# A nanobody against a DUF1801 domain protein

An aspartate on one helix of the target, a DUF1801 domain-containing protein from Bacteroidota, gathers much of the starting nanobody's CDR2 around it. CDR3, meanwhile, lies along a neighbouring loop. The structures and binding effects described here may be plausible, but all are computed, not measured.

Target: MNEALTGFYFQKTEPQQSCLLALRDIILNCHNSIEETLNYGMPLFTYKGKRLCYLWVDKKTQWPYILIVDGDKISHHALQTGNRARMKILPVDPNTDIQIEIIEEIMELAVSYKK

Starting nanobody: QVQLVESGGGLVQPGGSLRLSCAASGFTLSKYFMGWFRQDPGKEREFVAALGIKTGITAYADSVKGRFTISRDNAKNTLYLQMNNPKPEDTAVYYCARLTSFRFNSGSFTADYWGQGTQVTVSS

Backbone model:
Amino acid sequence: MNEALTGFYFQKTEPQQSCLLALRDIILNCHNSIEETLNYGMPLFTYKGKRLCYLWVDKKTQWPYILIVDGDKISHHALQTGNRARMKILPVDPNTDIQIEIIEEIMELAVSYKK
Amino acid sequence: QVQLVESGGGLVQPGGSLRLSCAASGFTLSKYFMGWFRQDPGKEREFVAALGIKTGITAYADSVKGRFTISRDNAKNTLYLQMNNPKPEDTAVYYCARLTSFRFNSGSFTADYWGQGTQVTVSS
Repeated sequence: MNEALTGFYFQKTEPQQSCLLALRDIILNCHNSIEETLNYGMPLFTYKGKRLCYLWVDKKTQWPYILIVDGDKISHHALQTGNRARMKILPVDPNTDIQIEIIEEIMELAVSYKK
Repeated sequence: QVQLVESGGGLVQPGGSLRLSCAASGFTLSKYFMGWFRQDPGKEREFVAALGIKTGITAYADSVKGRFTISRDNAKNTLYLQMNNPKPEDTAVYYCARLTSFRFNSGSFTADYWGQGTQVTVSS
């Protein structure tokens, strides 16, 4: 993890910090070709150089969320569109247990469209 | 067939050390969040430590933090718990588990597979 990414994750307070680090771990594990960088102040995950998703925190709810770049191409019951034209989000309540399989399902779908 | 088999338990003196092993078969251990739990007779199973998949993220119960270390050997498909400076309170049956949900900051975890357990006794 580079210095800029370390700054993003470790300046968060609990319960956000642990939640974001766990989500990072799950995302990076979904495929060996997934890489992480900082873009627009957010962790960006790429698959073979193509943008896959971001991690961010909603200012209003204070919940972490995964922002799926090609949200318009995938369908999953846990994804929310809100006011976004293309992207969808998976909000994660940091005071509840992370359901690993749900995140893995969404990431598998997102990767499949990046061939 | 998923199996988890713990070993390395036994009698240890306070201030000593012991290393527990959990041999996994039927799945690749490094692809799953894994944890160690322990249980006294008549009590609920208690979280001890968890290890992430890719990044080496760990969580520890406050009672063992700084004394126990969770790790794995991917080549041997084996999870470890290094128990340094054990105390009589650490006496329990220790289980390894494959996790399906968790909240790292609270020690809240659920698992779909458990081992049979290995007894650790810390003499008083």

Numbering is sequential along each chain, with no antibody scheme. Mutations are always in the nanobody, and each mutant is built on and compared with the running best.

## 1. p.Lys54Met

Lys54, in CDR2, rests against target Leu28 and Asn29, and its backbone hydrogen-bonds to target Asp25. Predicted affinity decreases sharply with methionine, and no reliable complex emerges. The backbone bond should remain possible, so the lost charge may be what matters.

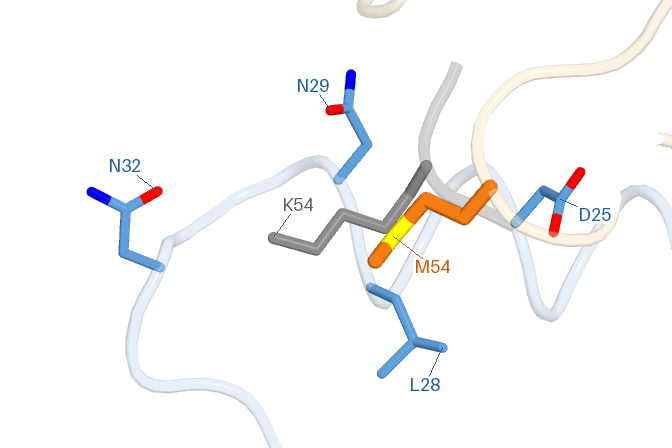
p.Lys54Met near target Asp25, Leu28 and Asn29, with the old side chain gray, the new one orange and target residues blue. Dashes in these pictures mark polar contacts in a single prediction; the text counts only contacts that most of the models share.

## 2. p.Ser101Asn

Ser101, in CDR3, touches target Gln99. This mutation brings a large decrease in predicted affinity and leaves the binding mode uncertain. Perhaps the larger amide crowds the spot where the two backbones meet.

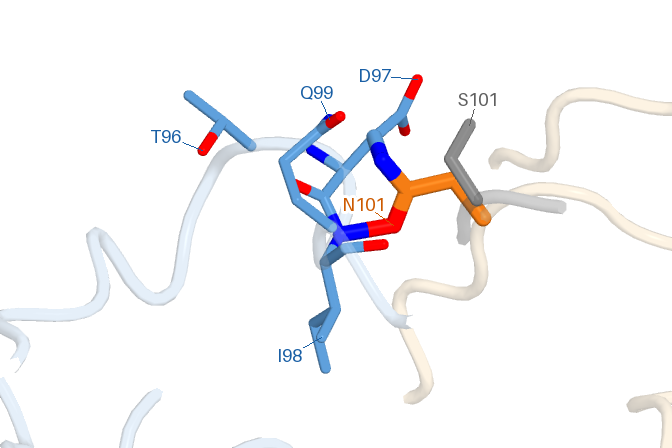
p.Ser101Asn beside target Asp97, Ile98 and Gln99.

## 3. p.Lys54Val + p.Phe102Tyr

Lys54 lies against target Leu28 and Asn29. Phe102 nestles among target Ala22, Ile98 and Ile100, pairing its backbone with that of Ile98. Predicted affinity decreases steeply, and the pose is unresolved. Losing the lysine could suffice, though a hydroxyl may also suit this hydrophobic patch poorly.

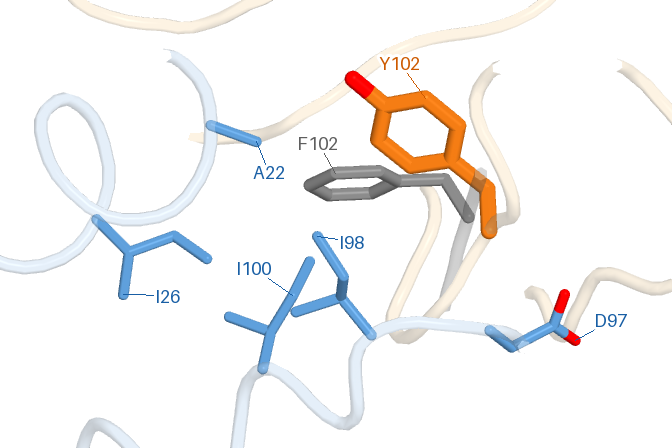
p.Phe102Tyr among target Ala22, Ile26, Ile98 and Ile100.

## 4. p.Phe33Leu + p.Ile53Ser + p.Gly56Lys + p.Asn105Tyr

Phe33, in CDR1, covers target Asp25, Ile26 and Ile100. Ile53 meets target Asn29 and bonds to Asp25 through its backbone, Gly56 grazes that aspartate, and Asn105 touches target Pro15. Together the mutations greatly decrease predicted affinity, with no dependable placement. Shrinking Phe33 could leave a gap, but no single cause is isolated.

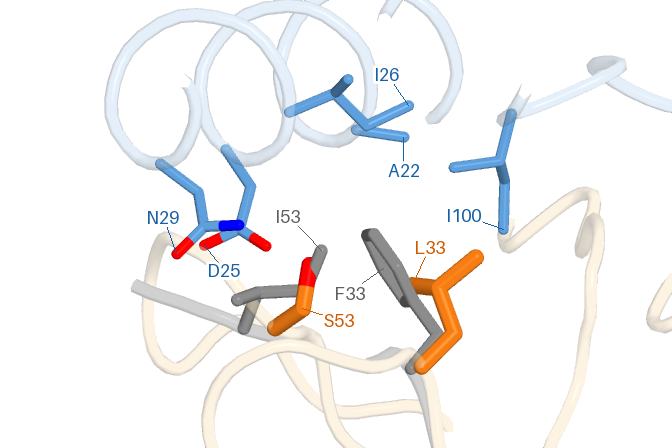
p.Phe33Leu and p.Ile53Ser, overlaid on the earlier pose, near target Asp25, Ile26, Asn29 and Ile100.

## 5. p.Lys54Leu + p.Arg103Lys

Lys54 borders target Leu28 and Asn29. Arg103 runs along target Asn95 to Asp97, hydrogen-bonding to the Asn95 backbone and forming a salt bridge with Asp97. Predicted affinity decreases heavily, and the docking is unreliable. Another hydrophobic replacement at 54 makes it hard to blame Lys103.

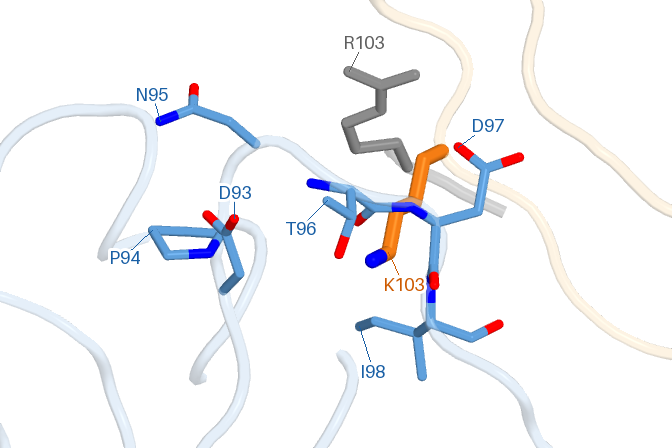
p.Arg103Lys, overlaid on the earlier pose, beside target Asn95, Thr96 and Asp97.

## 6. p.Ile53Asn + p.Lys54Met + p.Thr55Tyr + p.Leu99Ile

The backbones of Ile53, Lys54 and Thr55 all bond to target Asp25, as does the Thr55 hydroxyl. Leu99 only brushes target Ile100. The decrease in predicted affinity is large, without a trustworthy pose. Met54 was already costly alone, and tyrosine probably cannot reproduce threonine's short-range hydrogen bond.

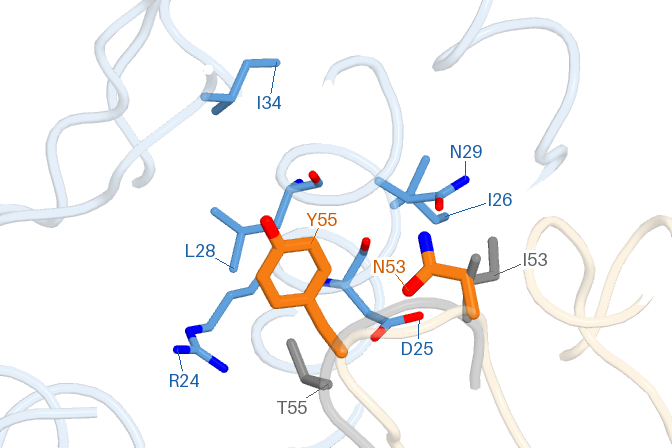
p.Thr55Tyr and p.Ile53Asn, overlaid on the earlier pose, around target Asp25, Leu28 and Asn29.

## 7. p.Leu99Ile + p.Thr100Val + p.Asn105Tyr + p.Ala111Pro

In CDR3, Leu99 skims target Ile100, Thr100 pairs backbones with that residue, Asn105 meets target Pro15, and Ala111 makes no lasting contact. Predicted affinity increases greatly, and this mutant becomes the running best.

Val100 keeps the backbone pairing, Tyr105 spans target Glu14 and Pro15, and Phe104 now reaches target Ala22. Hydrogen bonds from Arg103 to target Asn95 and from Ser108 to target Asp97 disappear. Broader packing and a stiffer loop may outweigh those losses, but the credit belongs to the set.

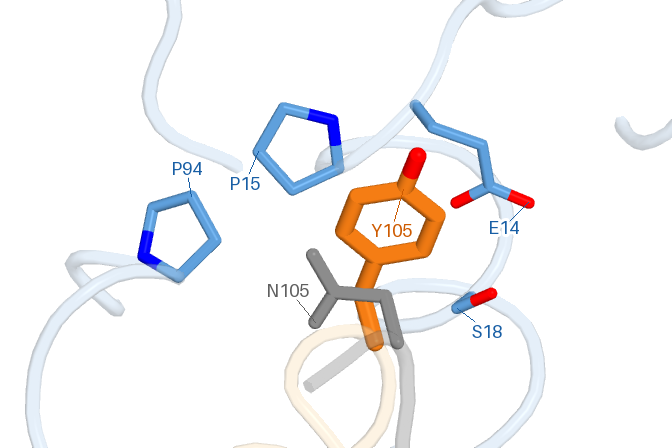
p.Asn105Tyr beside target Glu14, Pro15 and Ser18.

## 8. p.Gly52Val + p.Ser101Thr + p.Phe102Met + p.Tyr105Ile

Gly52 grazes target Asp25, Ser101 touches target Gln99, and Tyr105 covers target Glu14 and Pro15. Phe102 occupies the hydrophobic patch, now including target Ile26. Predicted affinity decreases sharply, and no convincing complex forms. Added bulk at 52 or 101 is one possible cause among several.

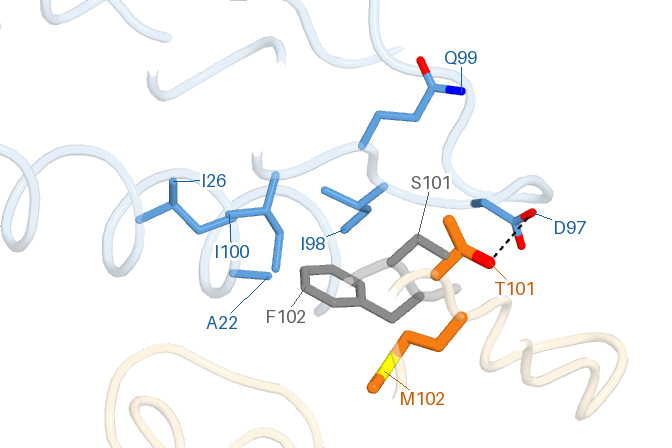
p.Phe102Met and p.Ser101Thr near target Ile26, Ile98, Gln99 and Ile100.

## 9. p.Ile53Asn + p.Arg103Asn

Ile53 contacts target Asp25 and Asn29, while Arg103 holds its salt bridge to target Asp97. With both replaced, predicted affinity increases, giving a new running best.

Asn53 preserves the old contacts, whereas Asn103 trades the salt bridge for hydrogen bonds to the backbone of target Pro94 and Thr96. Ser108 regains target Asp97, the Lys31 backbone bonds to target Asn29, and Phe104 eases off target Ala22. A short amide may fit the target loop better, although the two mutations are not separated here.

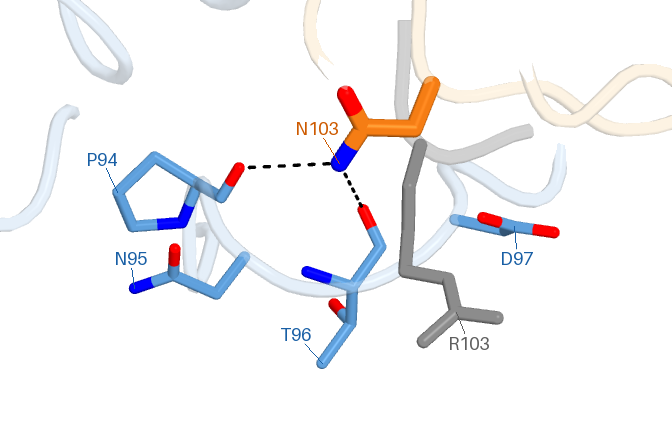
p.Arg103Asn along target Pro94, Asn95, Thr96 and Asp97.

## 10. p.Val100Leu + p.Phe102His

Val100 and Phe102 pair backbones with target Ile100 and Ile98, respectively, and the phenyl ring fills the hydrophobic patch. A steep decrease in predicted affinity follows, with the pose in doubt. Burying polar histidine could be costly, as could losing valine's preference for an extended backbone.

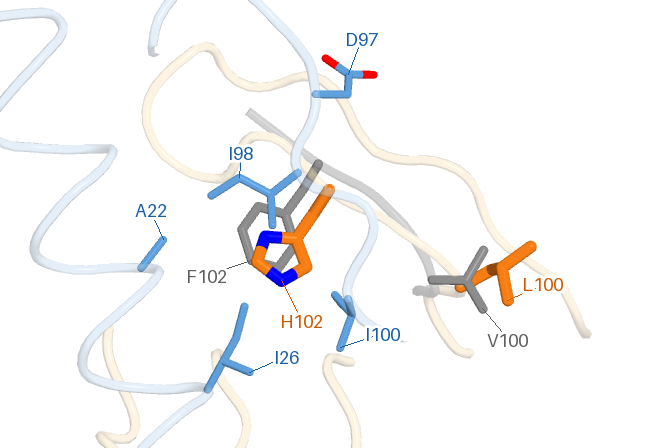
p.Phe102His and p.Val100Leu, overlaid on the earlier pose, near target Ile26, Ile98 and Ile100.

## 11. p.Phe102Ile

Phe102 contacts target Ala22, Ile26, Ile98 and Ile100. Isoleucine increases predicted affinity and is carried forward. It gives up Ala22 but keeps the target isoleucines and the backbone bond. Its compact, β-branched shape may fit the patch better while favoring strand-like pairing.

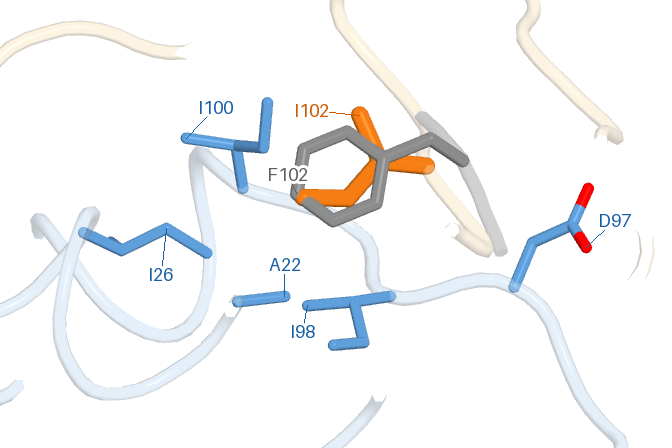
p.Phe102Ile among target Ala22, Ile26, Ile98 and Ile100.

## 12. p.Ser30Pro + p.Asn53Arg

Ser30 just reaches target Asn29, and Asn53 touches it while bonding to target Asp25 through the backbone. Predicted affinity decreases greatly. Yet Arg53 adds salt bridges to target Asp25 and Glu104 and a hydrogen bond to the target Ile26 backbone, and Pro30 stays peripheral. The contacts do not explain the loss; desolvating arginine or straining CDR1 might.

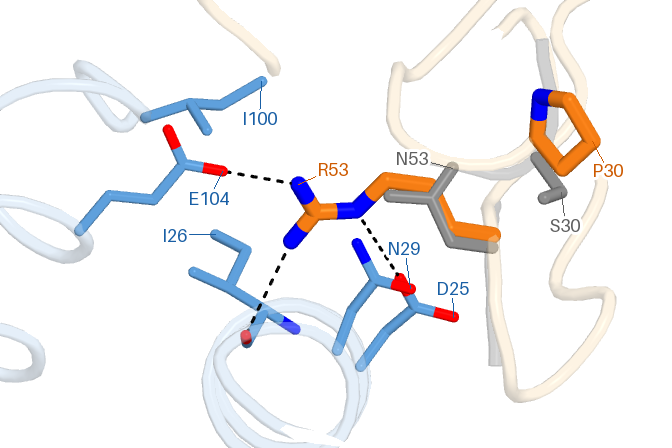
p.Asn53Arg and p.Ser30Pro near target Asp25, Ile26, Asn29 and Glu104.

## 13. p.Gly52Leu + p.Asn53Gly + p.Ile57Leu + p.Ile102Phe

Gly52 skirts target Asp25, Asn53 meets target Asp25 and Asn29, Ile57 leans on target Leu21 and Asp25, and Ile102 sits among the target isoleucines. The result is a large decrease in predicted affinity. Leu52 presses on target Asp25, Gly53 loses target Asn29, and Leu57 retains only a glancing touch on target Leu21. Phe102 regains target Ala22 but undoes the gain of mutant 11, and looser CDR2 packing probably adds to the cost.

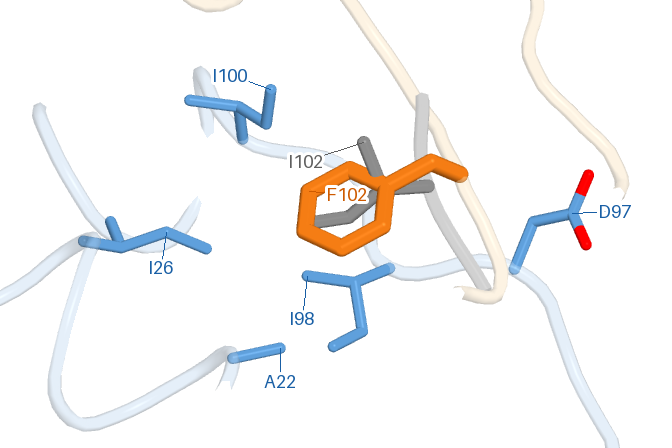
p.Ile102Phe among target Ala22, Ile26, Ile98 and Ile100.

## 14. p.Asn103Arg

Asn103 hydrogen-bonds to the backbone of target Pro94 and Thr96. Restoring arginine sharply decreases predicted affinity, even though the salt bridge to target Asp97 and the bond to target Asn95 return. Asparagine's backbone contacts appear to be worth more than the charge pair, which suggests that it contributed to the gain in mutant 9.

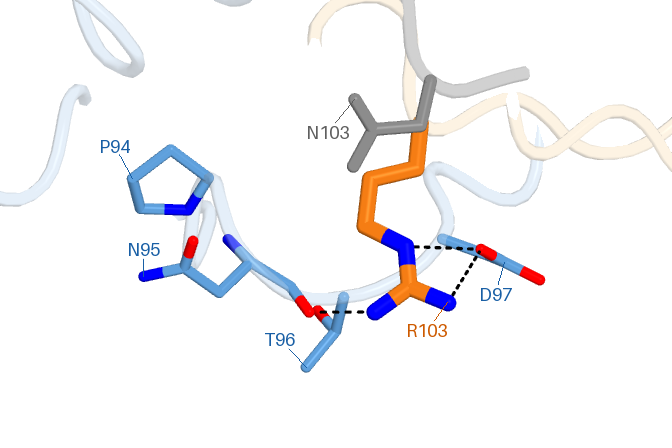
p.Asn103Arg along target Pro94, Asn95, Thr96 and Asp97.

## 15. p.Asn53Pro

Asn53 touches target Asn29 and offers a backbone hydrogen bond to target Asp25. Predicted affinity increases with proline, and this becomes the running best. Lacking an amide hydrogen, Pro53 forfeits that bond, but its ring lies against both residues, and Ile57 gains target Ala22. Preorganizing the CDR2 turn may repay the loss.

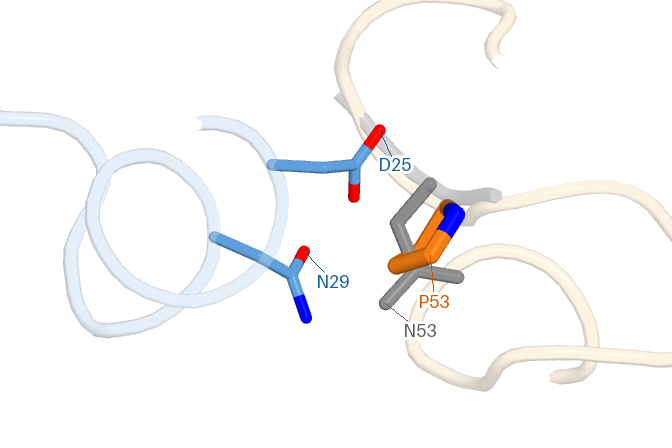
p.Asn53Pro beside target Asp25 and Asn29.

## 16. p.Lys31Glu

Lys31 bonds to target Asn29 through both backbone and side chain. Reversing the charge leaves predicted affinity essentially unchanged, so lysine stays. Glu31 keeps only the backbone bond, suggesting that the side-chain bond contributes little.

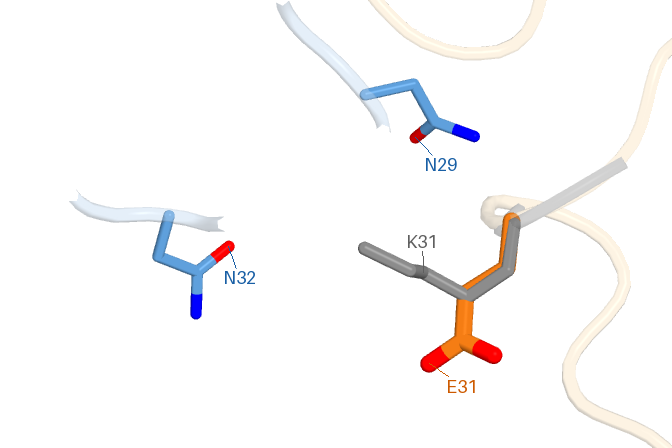
p.Lys31Glu near target Asn29 and Asn32.

## 17. p.Phe104Trp

Phe104 lightly touches target Ser18 and Ala22. With tryptophan, predicted affinity holds about level, and the mutation is not kept. The larger ring settles on both residues and Asn103 gains contact with target Thr96, but Ile57 loses target Ala22 and Ile102 loses target Ile26. The gains and losses seem to cancel.

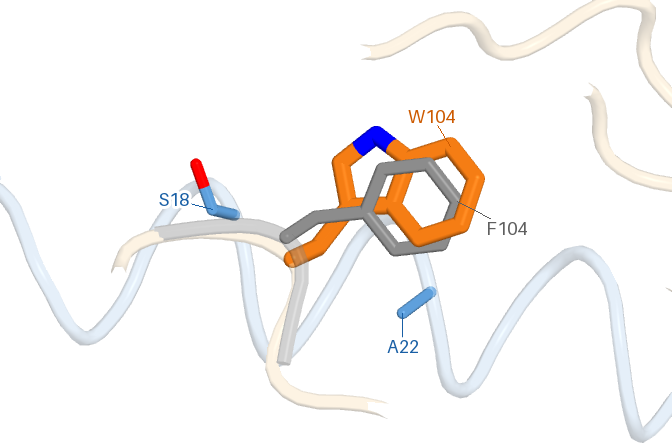
p.Phe104Trp beside target Ser18 and Ala22.

## What this target wants

The overall best is mutant 15, with a confidently modelled interface and a large increase in predicted affinity over the start. It carries p.Ile53Pro + p.Leu99Ile + p.Thr100Val + p.Phe102Ile + p.Arg103Asn + p.Asn105Tyr + p.Ala111Pro.

Final nanobody: QVQLVESGGGLVQPGGSLRLSCAASGFTLSKYFMGWFRQDPGKEREFVAALGPKTGITAYADSVKGRFTISRDNAKNTLYLQMNNPKPEDTAVYYCARIVSINFYSGSFTPDYWGQGTQVTVSS

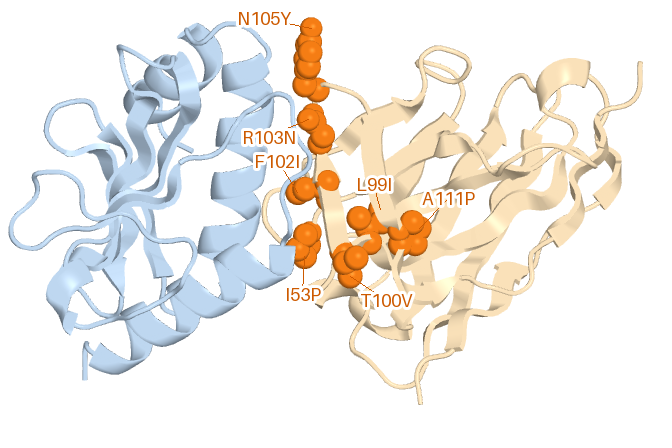
The final complex, with the target pale blue, the nanobody pale orange and side chains that differ from the start as orange spheres.

Around target Asp25 and Asn29, the predictions favor a rigid Pro53, followed by Lys54 and Thr55 hydrogen-bonding to the aspartate, with Ile57 alongside. At target Ile26, Ile98 and Ile100, they favor hydrophobic cover from Phe33 and a compact Ile102, with the backbones of Val100 and Ile102 paired to the target loop. They prefer a small Ser101 beside target Gln99 and a neutral Asn103 that reaches the backbone of target Pro94 and Thr96. Tyr105 over target Glu14 and Pro15 is supported only as part of a set.

The predictions argue against hydrophobic replacements for Lys54, larger residues at 101 and, less certainly, bulk at 52 or polar rings at 102. Nor do they reward salt bridges for their own sake: the mutants that introduce arginine at 53 or 103 gain such bridges and still lose predicted affinity.